# A nanobody against a Flavobacterium DUF1987 protein

The target, a DUF1987 domain-containing protein from Flavobacterium (possibly one domain of it): MDRIYQIRKQNNQIGNHAGFTLNCSFKKQETSIKTVDFAIDEYEAQWKEATLEGIAIFYAFYKEHFSGELTITIKNIKWFPVDTRDIIVTYVIIRALCEWFQLDFKPILDQYQFESVLFLNDFSFETKDDIHFFIN

The starting nanobody: QVQLQESGGGSVQAGGSLRLSCVASGSISNIRLTDWYRQAPGKQRELVAGISRSGDLYYGDFVKGRFTISRDNAKNTVYLQMDSLKPEDTAVYYCAAFTRDPSGKKSPYWGHGTQVTVSS

Co-folded model of the target and the binder:
């Protein structure tokens, strides 16, 4: 079942928006393999690099603890002009994968490269009701 | 500025194989991702496979292990090995480069495409 993970917060008049519709599966086995599939449109494609960077950071941690085939399918990347930046996209995908697998994100995200967005650590992903209310 | 030249397209029977090549020139140090896309008549362009500067591989969800992307950095060339070809793989295949210059500006560049035709 696909899940939606979205964060939308301001800090000092700067918007921070990014979200993903994604699905993950994990098949336990001796050899660790990561597979990333994209089913996104051409406008979302600009965020592929930042998404892949976040997946790589997550996987470096994940593979140290779990051996098997990890498949991540990205079906939508939610973004807005001005408010979406590479660092936000990278941050959000790491948190989304941690949420999916019920892992603590702090060991992964509490690094200097994320300092400008660490304030987001205090906020939950938007709920289904929040998304419908704000969009509509 | 980045220029991309595709080659290796052609006609094969179902079950056959082809290898596509994409040679990049120009400001190639700015390339962050190199992708293969395809477009069949009357359909939208769709991702087939890609490789990042750091070597991360990714695929379109329809590929299911039939295609493999690889890179030869010495030749500035990205390859798409297509095996177990089916008639539905018939399309024009495009190479695309997604760049970021030193100022942070993102730009896409597209090749002219190479035709792949798979007959039953």
């Amino acid at each position: 079942m696909d899940r939606i993970y979205q964060i939308r917060k301001q800090n000092n008049q700067i918007g921070n928006h990014a979200g993903f519709t994604l699905n993950c599966s994990f098949k336990k086995q001796e050899t660790s393999i990561k597979t990333v599939d994209f089913a996104i449109d051409e406008y979302e494609a600009q965020w592929k690099e930042a998404t892949l960077e976040g997946i790589a950071i997550f996987y470096a941690f994940y593979k140290e603890h779990f051996s098997g085939e990890l498949t991540i399918t990205i079906k939508n990347i939610k973004w807005f002009p001005v408010d979406t930046r590479d660092i936000i996209v990278t941050y959000v995908i790491i948190r989304a994968l941690c949420e999916w697998f019920q892992l603590d994100f702090k060991p992964i995200l509490d690094q200097y490269q994320f300092e400008s967005v660490l304030f987001l650590n205090d906020f939950s992903f938007e709920t289904k009701d929040d998304i419908h209310f704000f969009i509509n | 500025q980045v220029q991309l030249q595709e080659s290796g397209g052609g006609s094969v029977q179902a079950g056959g194989s082809l290898r596509l090549s994409c040679v990049a020139s120009g400001s190639i140090s700015n390339i962050r991702l190199t992708d293969w896309y395809r477009q069949a008549p009357g359909k939208q362009r769709e991702l087939v496979a890609g490789i990042s500067r750091s070597g991360d591989l990714y695929y379109g969800d329809f590929v299911k292990g039939r295609f493999t992307i690889s890179r030869d950095n010495a030749k500035n060339t990205v390859y798409l090995q297509m095996d177990s070809l089916k008639p539905e793989d018939t399309a024009v295949y495009y190479c695309a480069a997604f760049t970021r210059d030193p100022s942070g500006k993102k730009s896409p560049y597209w090749g002219h495409g190479t035709q792949v035709t798979v007959s039953s």

The site spans the target's strand residues Lys34 to Phe38, loop residue Ala39, and helical residues Gln46, Lys48, Glu49, Leu52 and Asp86. The binder's CDR2 lies along the strand, while CDR1 and CDR3 bring charged side chains to the helices. Numbering is sequential along each chain, with no antibody scheme.

All structures and binding effects here are computed, and none has been measured. Each candidate is compared with the parent sequence, meaning the best design so far.

## The CDR2 strand and neighboring CDR1

The first candidate, Y58F with Y59W, is expected to hurt binding badly. In the parent, binder Tyr58 rests against the target's Val36, Phe38, Lys48 and Leu52, while the Tyr59 backbone hydrogen-bonds to Val36 and Phe38. The candidate has no reliable docked structure. Either the lost hydroxyl or the bulkier tryptophan could be responsible.

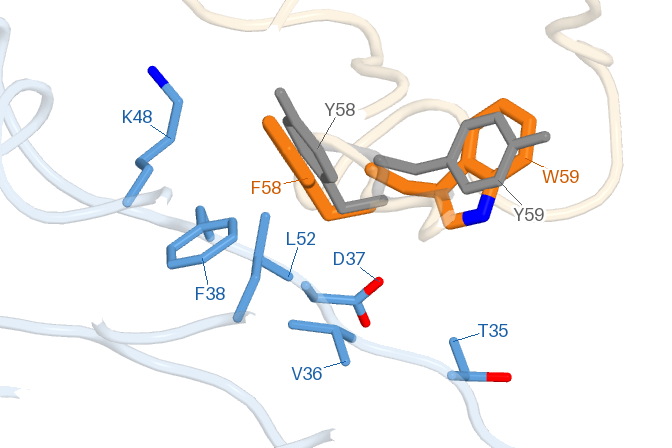
Y58F and Y59W overlaid on the parent's pose near target Val36, Phe38, Lys48 and Leu52, with old side chains gray, new ones orange and target residues blue. The close-ups each come from a single predicted structure, whose polar contacts are dashed; the text counts only contacts that most of the models share.

L33A with T34M in CDR1 is also expected to hurt a great deal. Binder Leu33 lies against target Lys48 and Glu49, whereas Thr34 has no stable contact. The binding mode becomes uncertain, perhaps because alanine leaves a gap or methionine disturbs the loop's base.

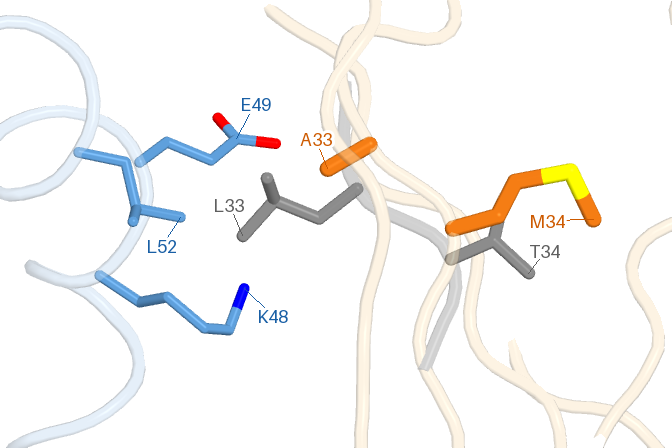
L33A and T34M beside target Lys48, Glu49 and Leu52.

L33M with S52M is expected to help, and it becomes the parent sequence. Binder Ser52 has no steady partner, but Met52 reaches the target's Leu52, a natural hydrophobic match. Met33 keeps the contact with target Glu49 and gives up Lys48. In the framework, Leu47 now touches that lysine, and Tyr37 loses its hydrogen bond to it. The added nonpolar contact plausibly outweighs the losses, though neither methionine is tested alone.

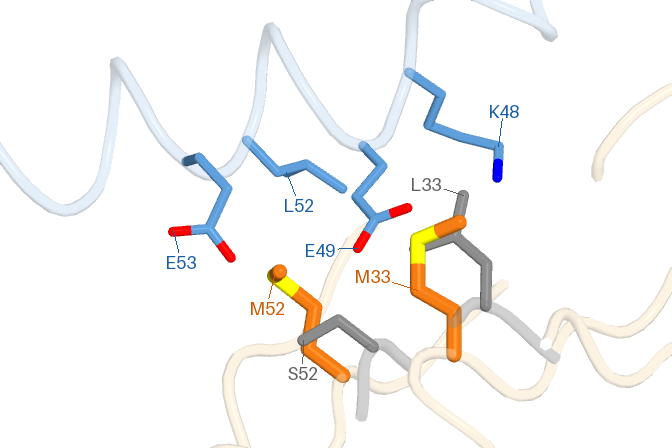
L33M and S52M with target Lys48, Glu49, Leu52 and Glu53.

Repeated on the new parent, Y58F with Y59W is again expected to hurt severely. The packing of binder Tyr58 and backbone pairing of Tyr59 give way to an unresolved complex, so the methionines do not rescue this pair.

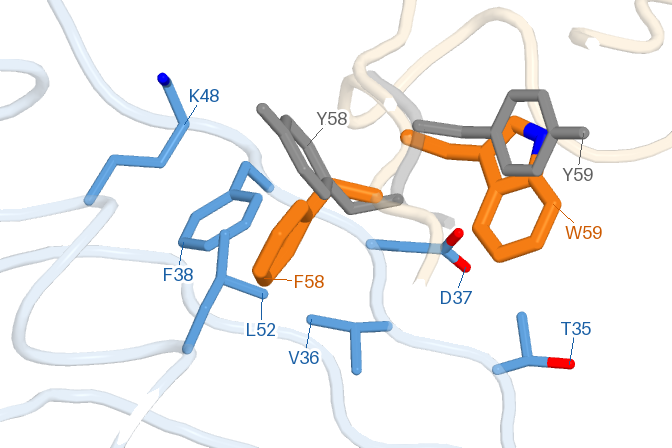
Y58F and Y59W superimposed on the parent's pose by target Val36, Phe38, Lys48 and Leu52.

## The hydrophobic patch and its charged rim

Y58L with K106I is expected to hurt heavily. Leucine shrinks the binder side chain covering target Val36, Phe38, Lys48 and Leu52, and isoleucine cannot form the salt bridge that CDR3's Lys106 makes with target Asp86. No dependable pose remains to show which matters more.

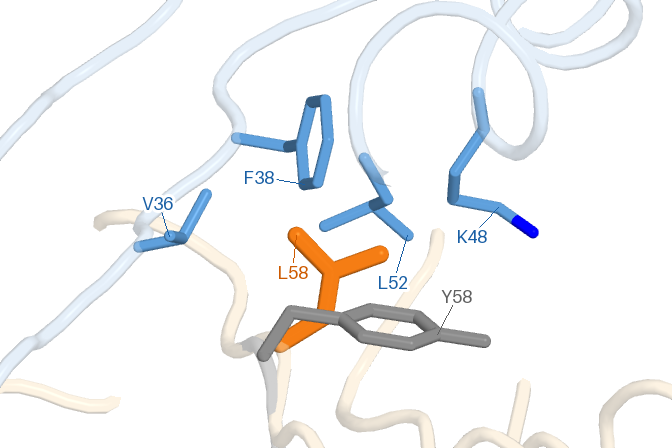
Y58L overlaid on the parent's pose among target Val36, Phe38, Lys48 and Leu52.

The next candidate, R32P with D56N, is expected to hurt substantially. In this parent, binder Arg32 forms salt bridges with target Glu49 and Glu53, and binder Asp56 pairs with target Lys34. Both charges go, and proline also restricts the CDR1 backbone, which may explain why the nanobody no longer docks convincingly.

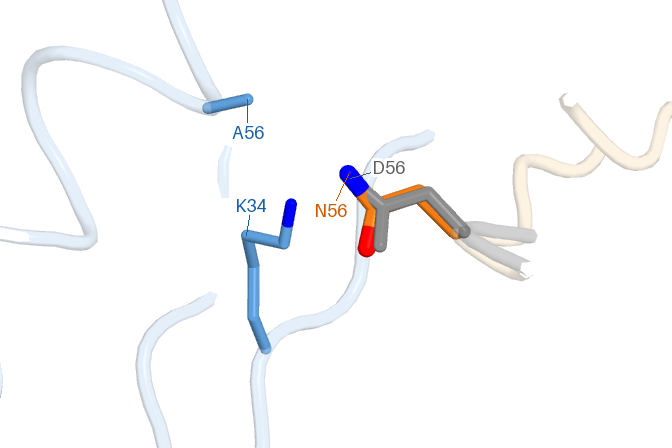
D56N placed on the parent's pose near target Lys34 and Ala56.

M52Q with K106I is expected to hurt by a wide margin. A polar amide replaces the binder methionine on target Leu52, and the bridge from Lys106 to target Asp86 is removed again. The pose is uncertain. Both candidates carrying K106I fare poorly, but each has a second plausible cause.

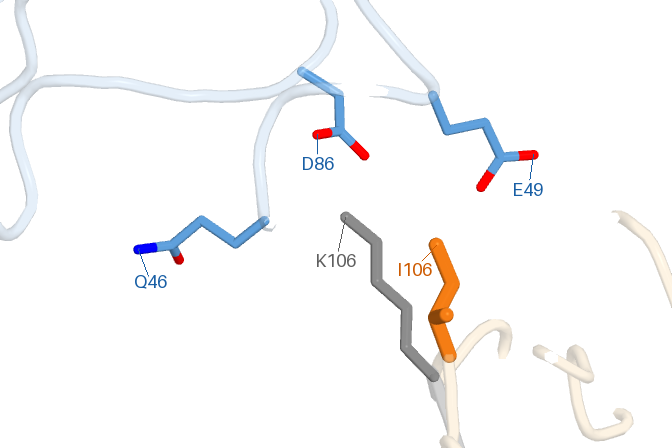
K106I superimposed on the parent's pose by target Gln46, Glu49 and Asp86.

For D56A with Y58N, the change is expected to hurt greatly. Alanine cannot pair with target Lys34, and a small, polar asparagine seems a poor cover for the greasy patch under binder Tyr58. No credible complex emerges.

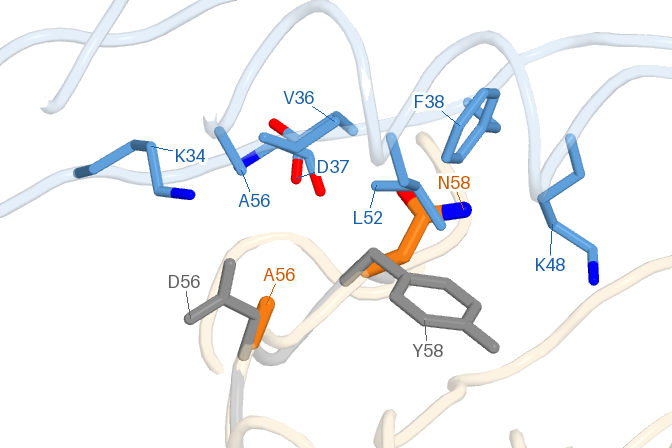
D56A and Y58N on the parent's pose, with target Lys34, Val36, Phe38, Lys48 and Leu52.

## CDR2 along the target's strand

D56Q with Y59H is expected to hurt. Binder Gln56 trades the salt bridge to target Lys34 for a neutral hydrogen bond, and it also touches target Leu52 and hydrogen-bonds to its backbone. His59 keeps the main-chain pairing with target Val36 and Phe38. The extra contacts apparently do not repay the loss of the charge, of the tyrosine, or of both.

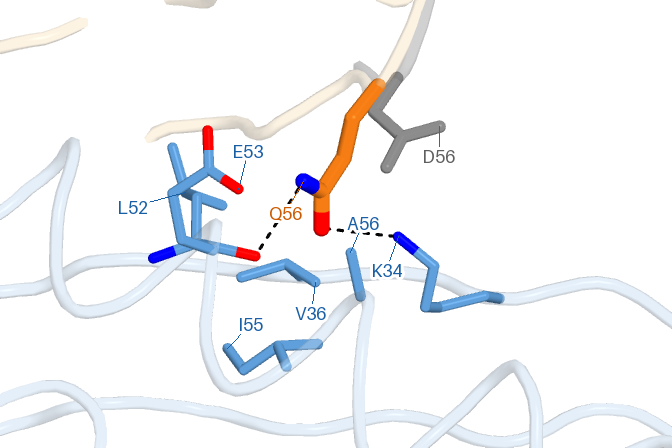
D56Q near target Lys34, Val36, Leu52 and Ala56.

Y58D with Y59R is expected to hurt sharply. The binder's tyrosine pair provides packing and backbone bonds at target Val36 and Phe38, and with charged replacements the model finds no settled placement. Burying aspartate against nonpolar side chains would be costly, even with target Lys48 nearby.

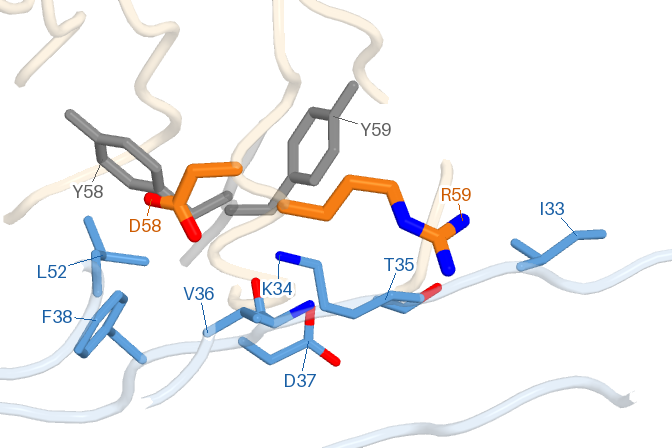
Y58D and Y59R overlaid on the parent's pose along target Ile33 to Phe38 and Leu52.

M52I with Y58I is likewise expected to hurt a lot. Binder Met52 and Tyr58 both lean on target Leu52. Isoleucine keeps these positions hydrophobic, yet the docking becomes unreliable. Its short, branched shape may lack the reach of methionine or the flat face of tyrosine.

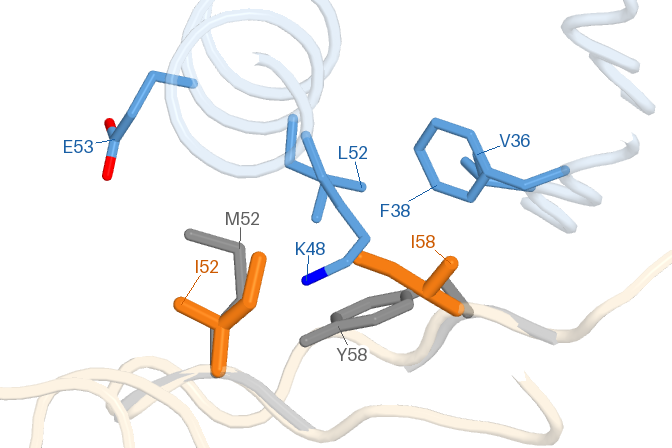
M52I and Y58I on the parent's pose beside target Val36, Phe38, Lys48 and Leu52.

Y58R with Y59F is expected to hurt considerably, and it leaves no trustworthy pose. Phenylalanine should still allow the backbone pairing of binder Tyr59, so suspicion falls mainly on arginine. It puts a positive charge where Tyr58 touches the target's Lys48 and hydrophobic patch.

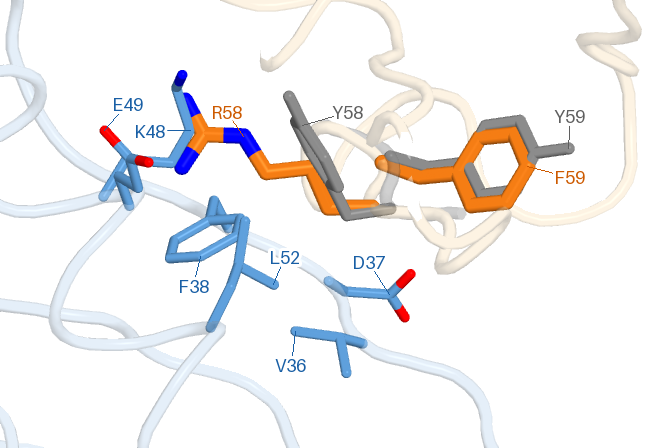
Y58R and Y59F superimposed on the parent's pose near target Val36, Phe38, Lys48 and Leu52.

## The loops around Lys48 and Glu49

S29F with F98M is expected to help, and both mutations join the parent sequence. Binder Phe98 in CDR3 has no stable target contact, whereas the more flexible Met98 settles against target Glu49, presumably along the nonpolar part of its side chain. Position 29 in CDR1 has no lasting contact before or after. Met98 is the more visible explanation, but an indirect effect of Phe29 remains possible.

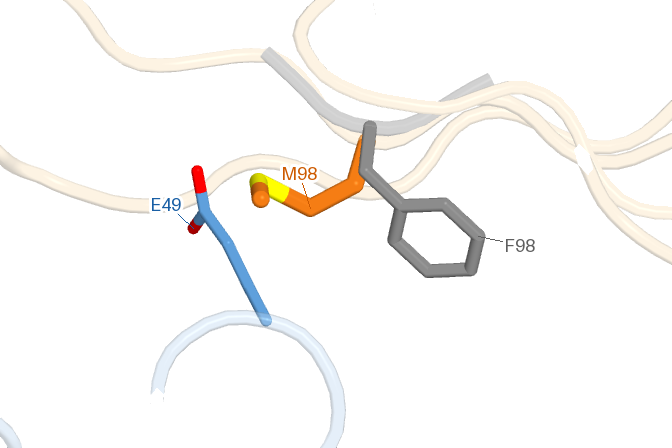
F98M next to target Glu49.

R53S in CDR2 with P108N in CDR3 is expected to help and is carried forward too. Neither position contacts the target steadily in either design, so direct contacts do not explain the gain. Elsewhere, binder Met33 and Tyr37 recover their interactions with target Lys48, and Arg100 lies against target Glu49, while Arg32 loses its bridge to target Glu53. The loops may be seating differently.

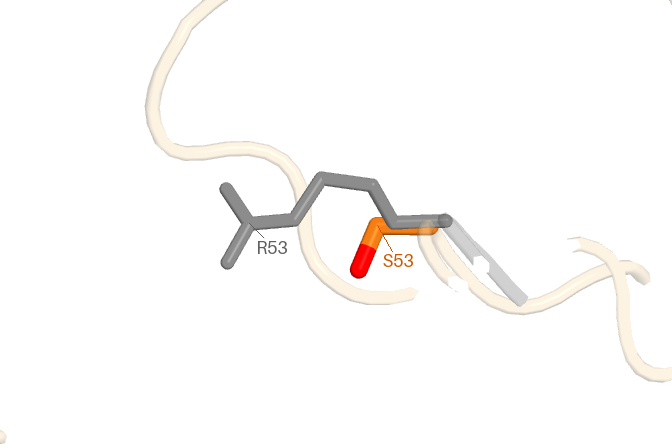
R53S, with no target residue close enough to be drawn.

M33R with Y58I is expected to hurt badly. Binder Met33 and Tyr58 both touch target Lys48. Arginine could pair with target Glu49 but may be repelled by the lysine, and isoleucine again removes the aromatic ring. The candidate has no well-defined binding mode.

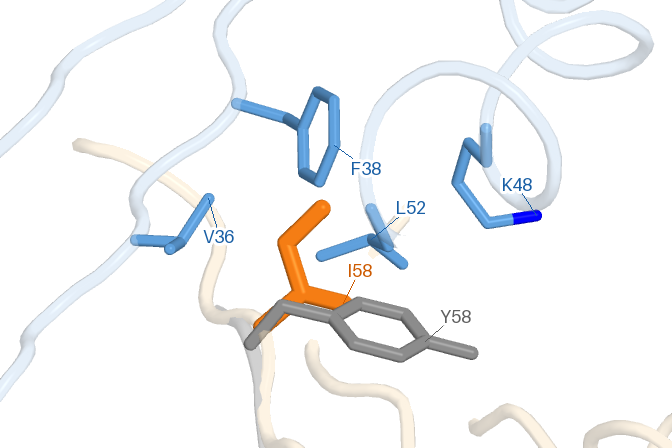
Y58I placed on the parent's pose among target Val36, Phe38, Lys48 and Leu52.

R32Y with Y59K is expected to hurt strongly. Binder Tyr32 still touches target Glu49, but with a hydrogen bond in place of the salt bridge. Lys59 keeps the backbone pairing and adds packing and a salt bridge with target Asp37. Binder Lys106 gains a bridge to Glu49, yet Arg100 loses its packing there and its bridge to target Asp86, and binder Tyr37 lets go of target Lys48. The new charge pairs seem not to compensate for this rearrangement.

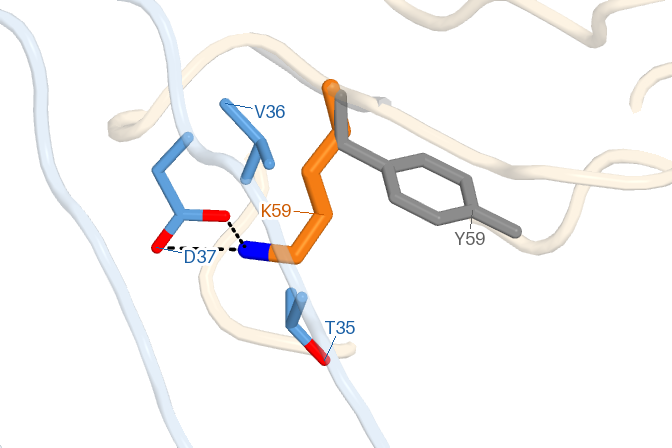
Y59K alongside target Thr35, Val36 and Asp37.

R32H with R100H is expected to hurt. Both binder histidines hydrogen-bond to target Glu49, and His32 still rests against it, but the arginines' salt bridges to Glu49 and Asp86 disappear. Binder Lys106 picks up a bridge to Glu49 and loses its hydrogen bond to the target's Gln46 backbone. Shorter and mostly neutral, histidine probably matches this acidic surface less well.

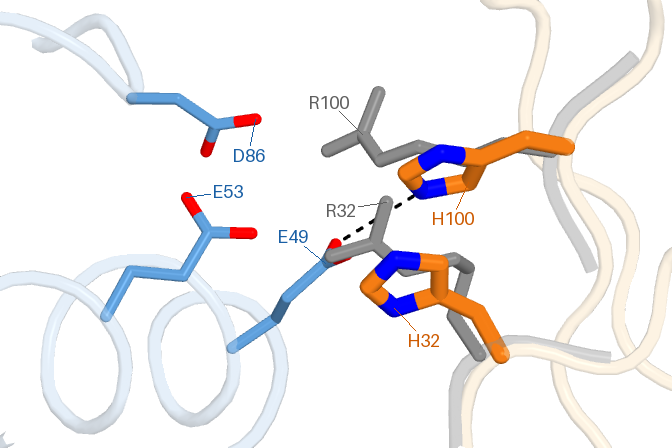
R32H and R100H facing target Glu49, Glu53 and Asp86.

## What the target wants from a binder

The best design carries S29F, L33M, S52M, R53S, F98M and P108N: QVQLQESGGGSVQAGGSLRLSCVASGSIFNIRMTDWYRQAPGKQRELVAGIMSSGDLYYGDFVKGRFTISRDNAKNTVYLQMDSLKPEDTAVYYCAAMTRDPSGKKSNYWGHGTQVTVSS

Its modelled interface is confident, and it is expected to bind far better than the starting nanobody.

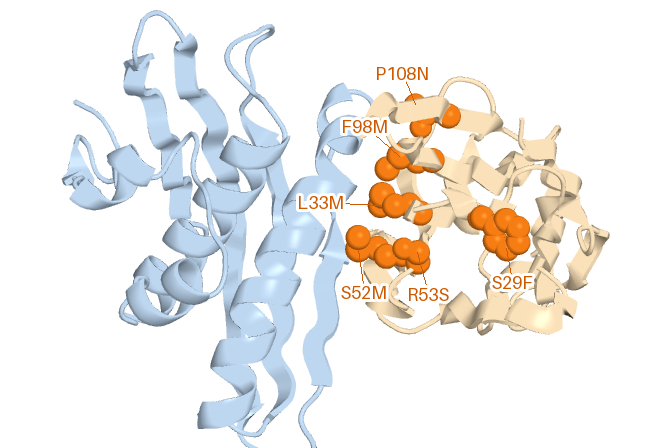
The final complex, with the target pale blue, the binder pale orange and side chains that differ from the start as orange spheres.

The predictions favor keeping binder Tyr58 on the target's Val36, Phe38, Lys48 and Leu52. Every candidate replacing it fares much worse, though always alongside another mutation. The binder backbone at Tyr59 and Asp61 pairs with the target's strand. Histidine or lysine at 59 preserves that position's pairing, but neither appears in an improved design.

Around this core, the predictions favor matched charges: binder Asp56 for target Lys34, binder Asp35 (never varied) for target Lys48, and binder Arg32, Arg100 and Lys106 for the acidic Glu49 and Asp86. Long, flexible, nonpolar side chains appear to suit the spaces between, with binder Met52 on target Leu52, Met33 on Lys48 and Glu49, and Met98 on Glu49.

The changes to avoid, on these predictions, are replacing Tyr58, shortening the side chains at 33 or 52, and trading established salt bridges for neutral hydrogen bonds, even when new contacts appear in return.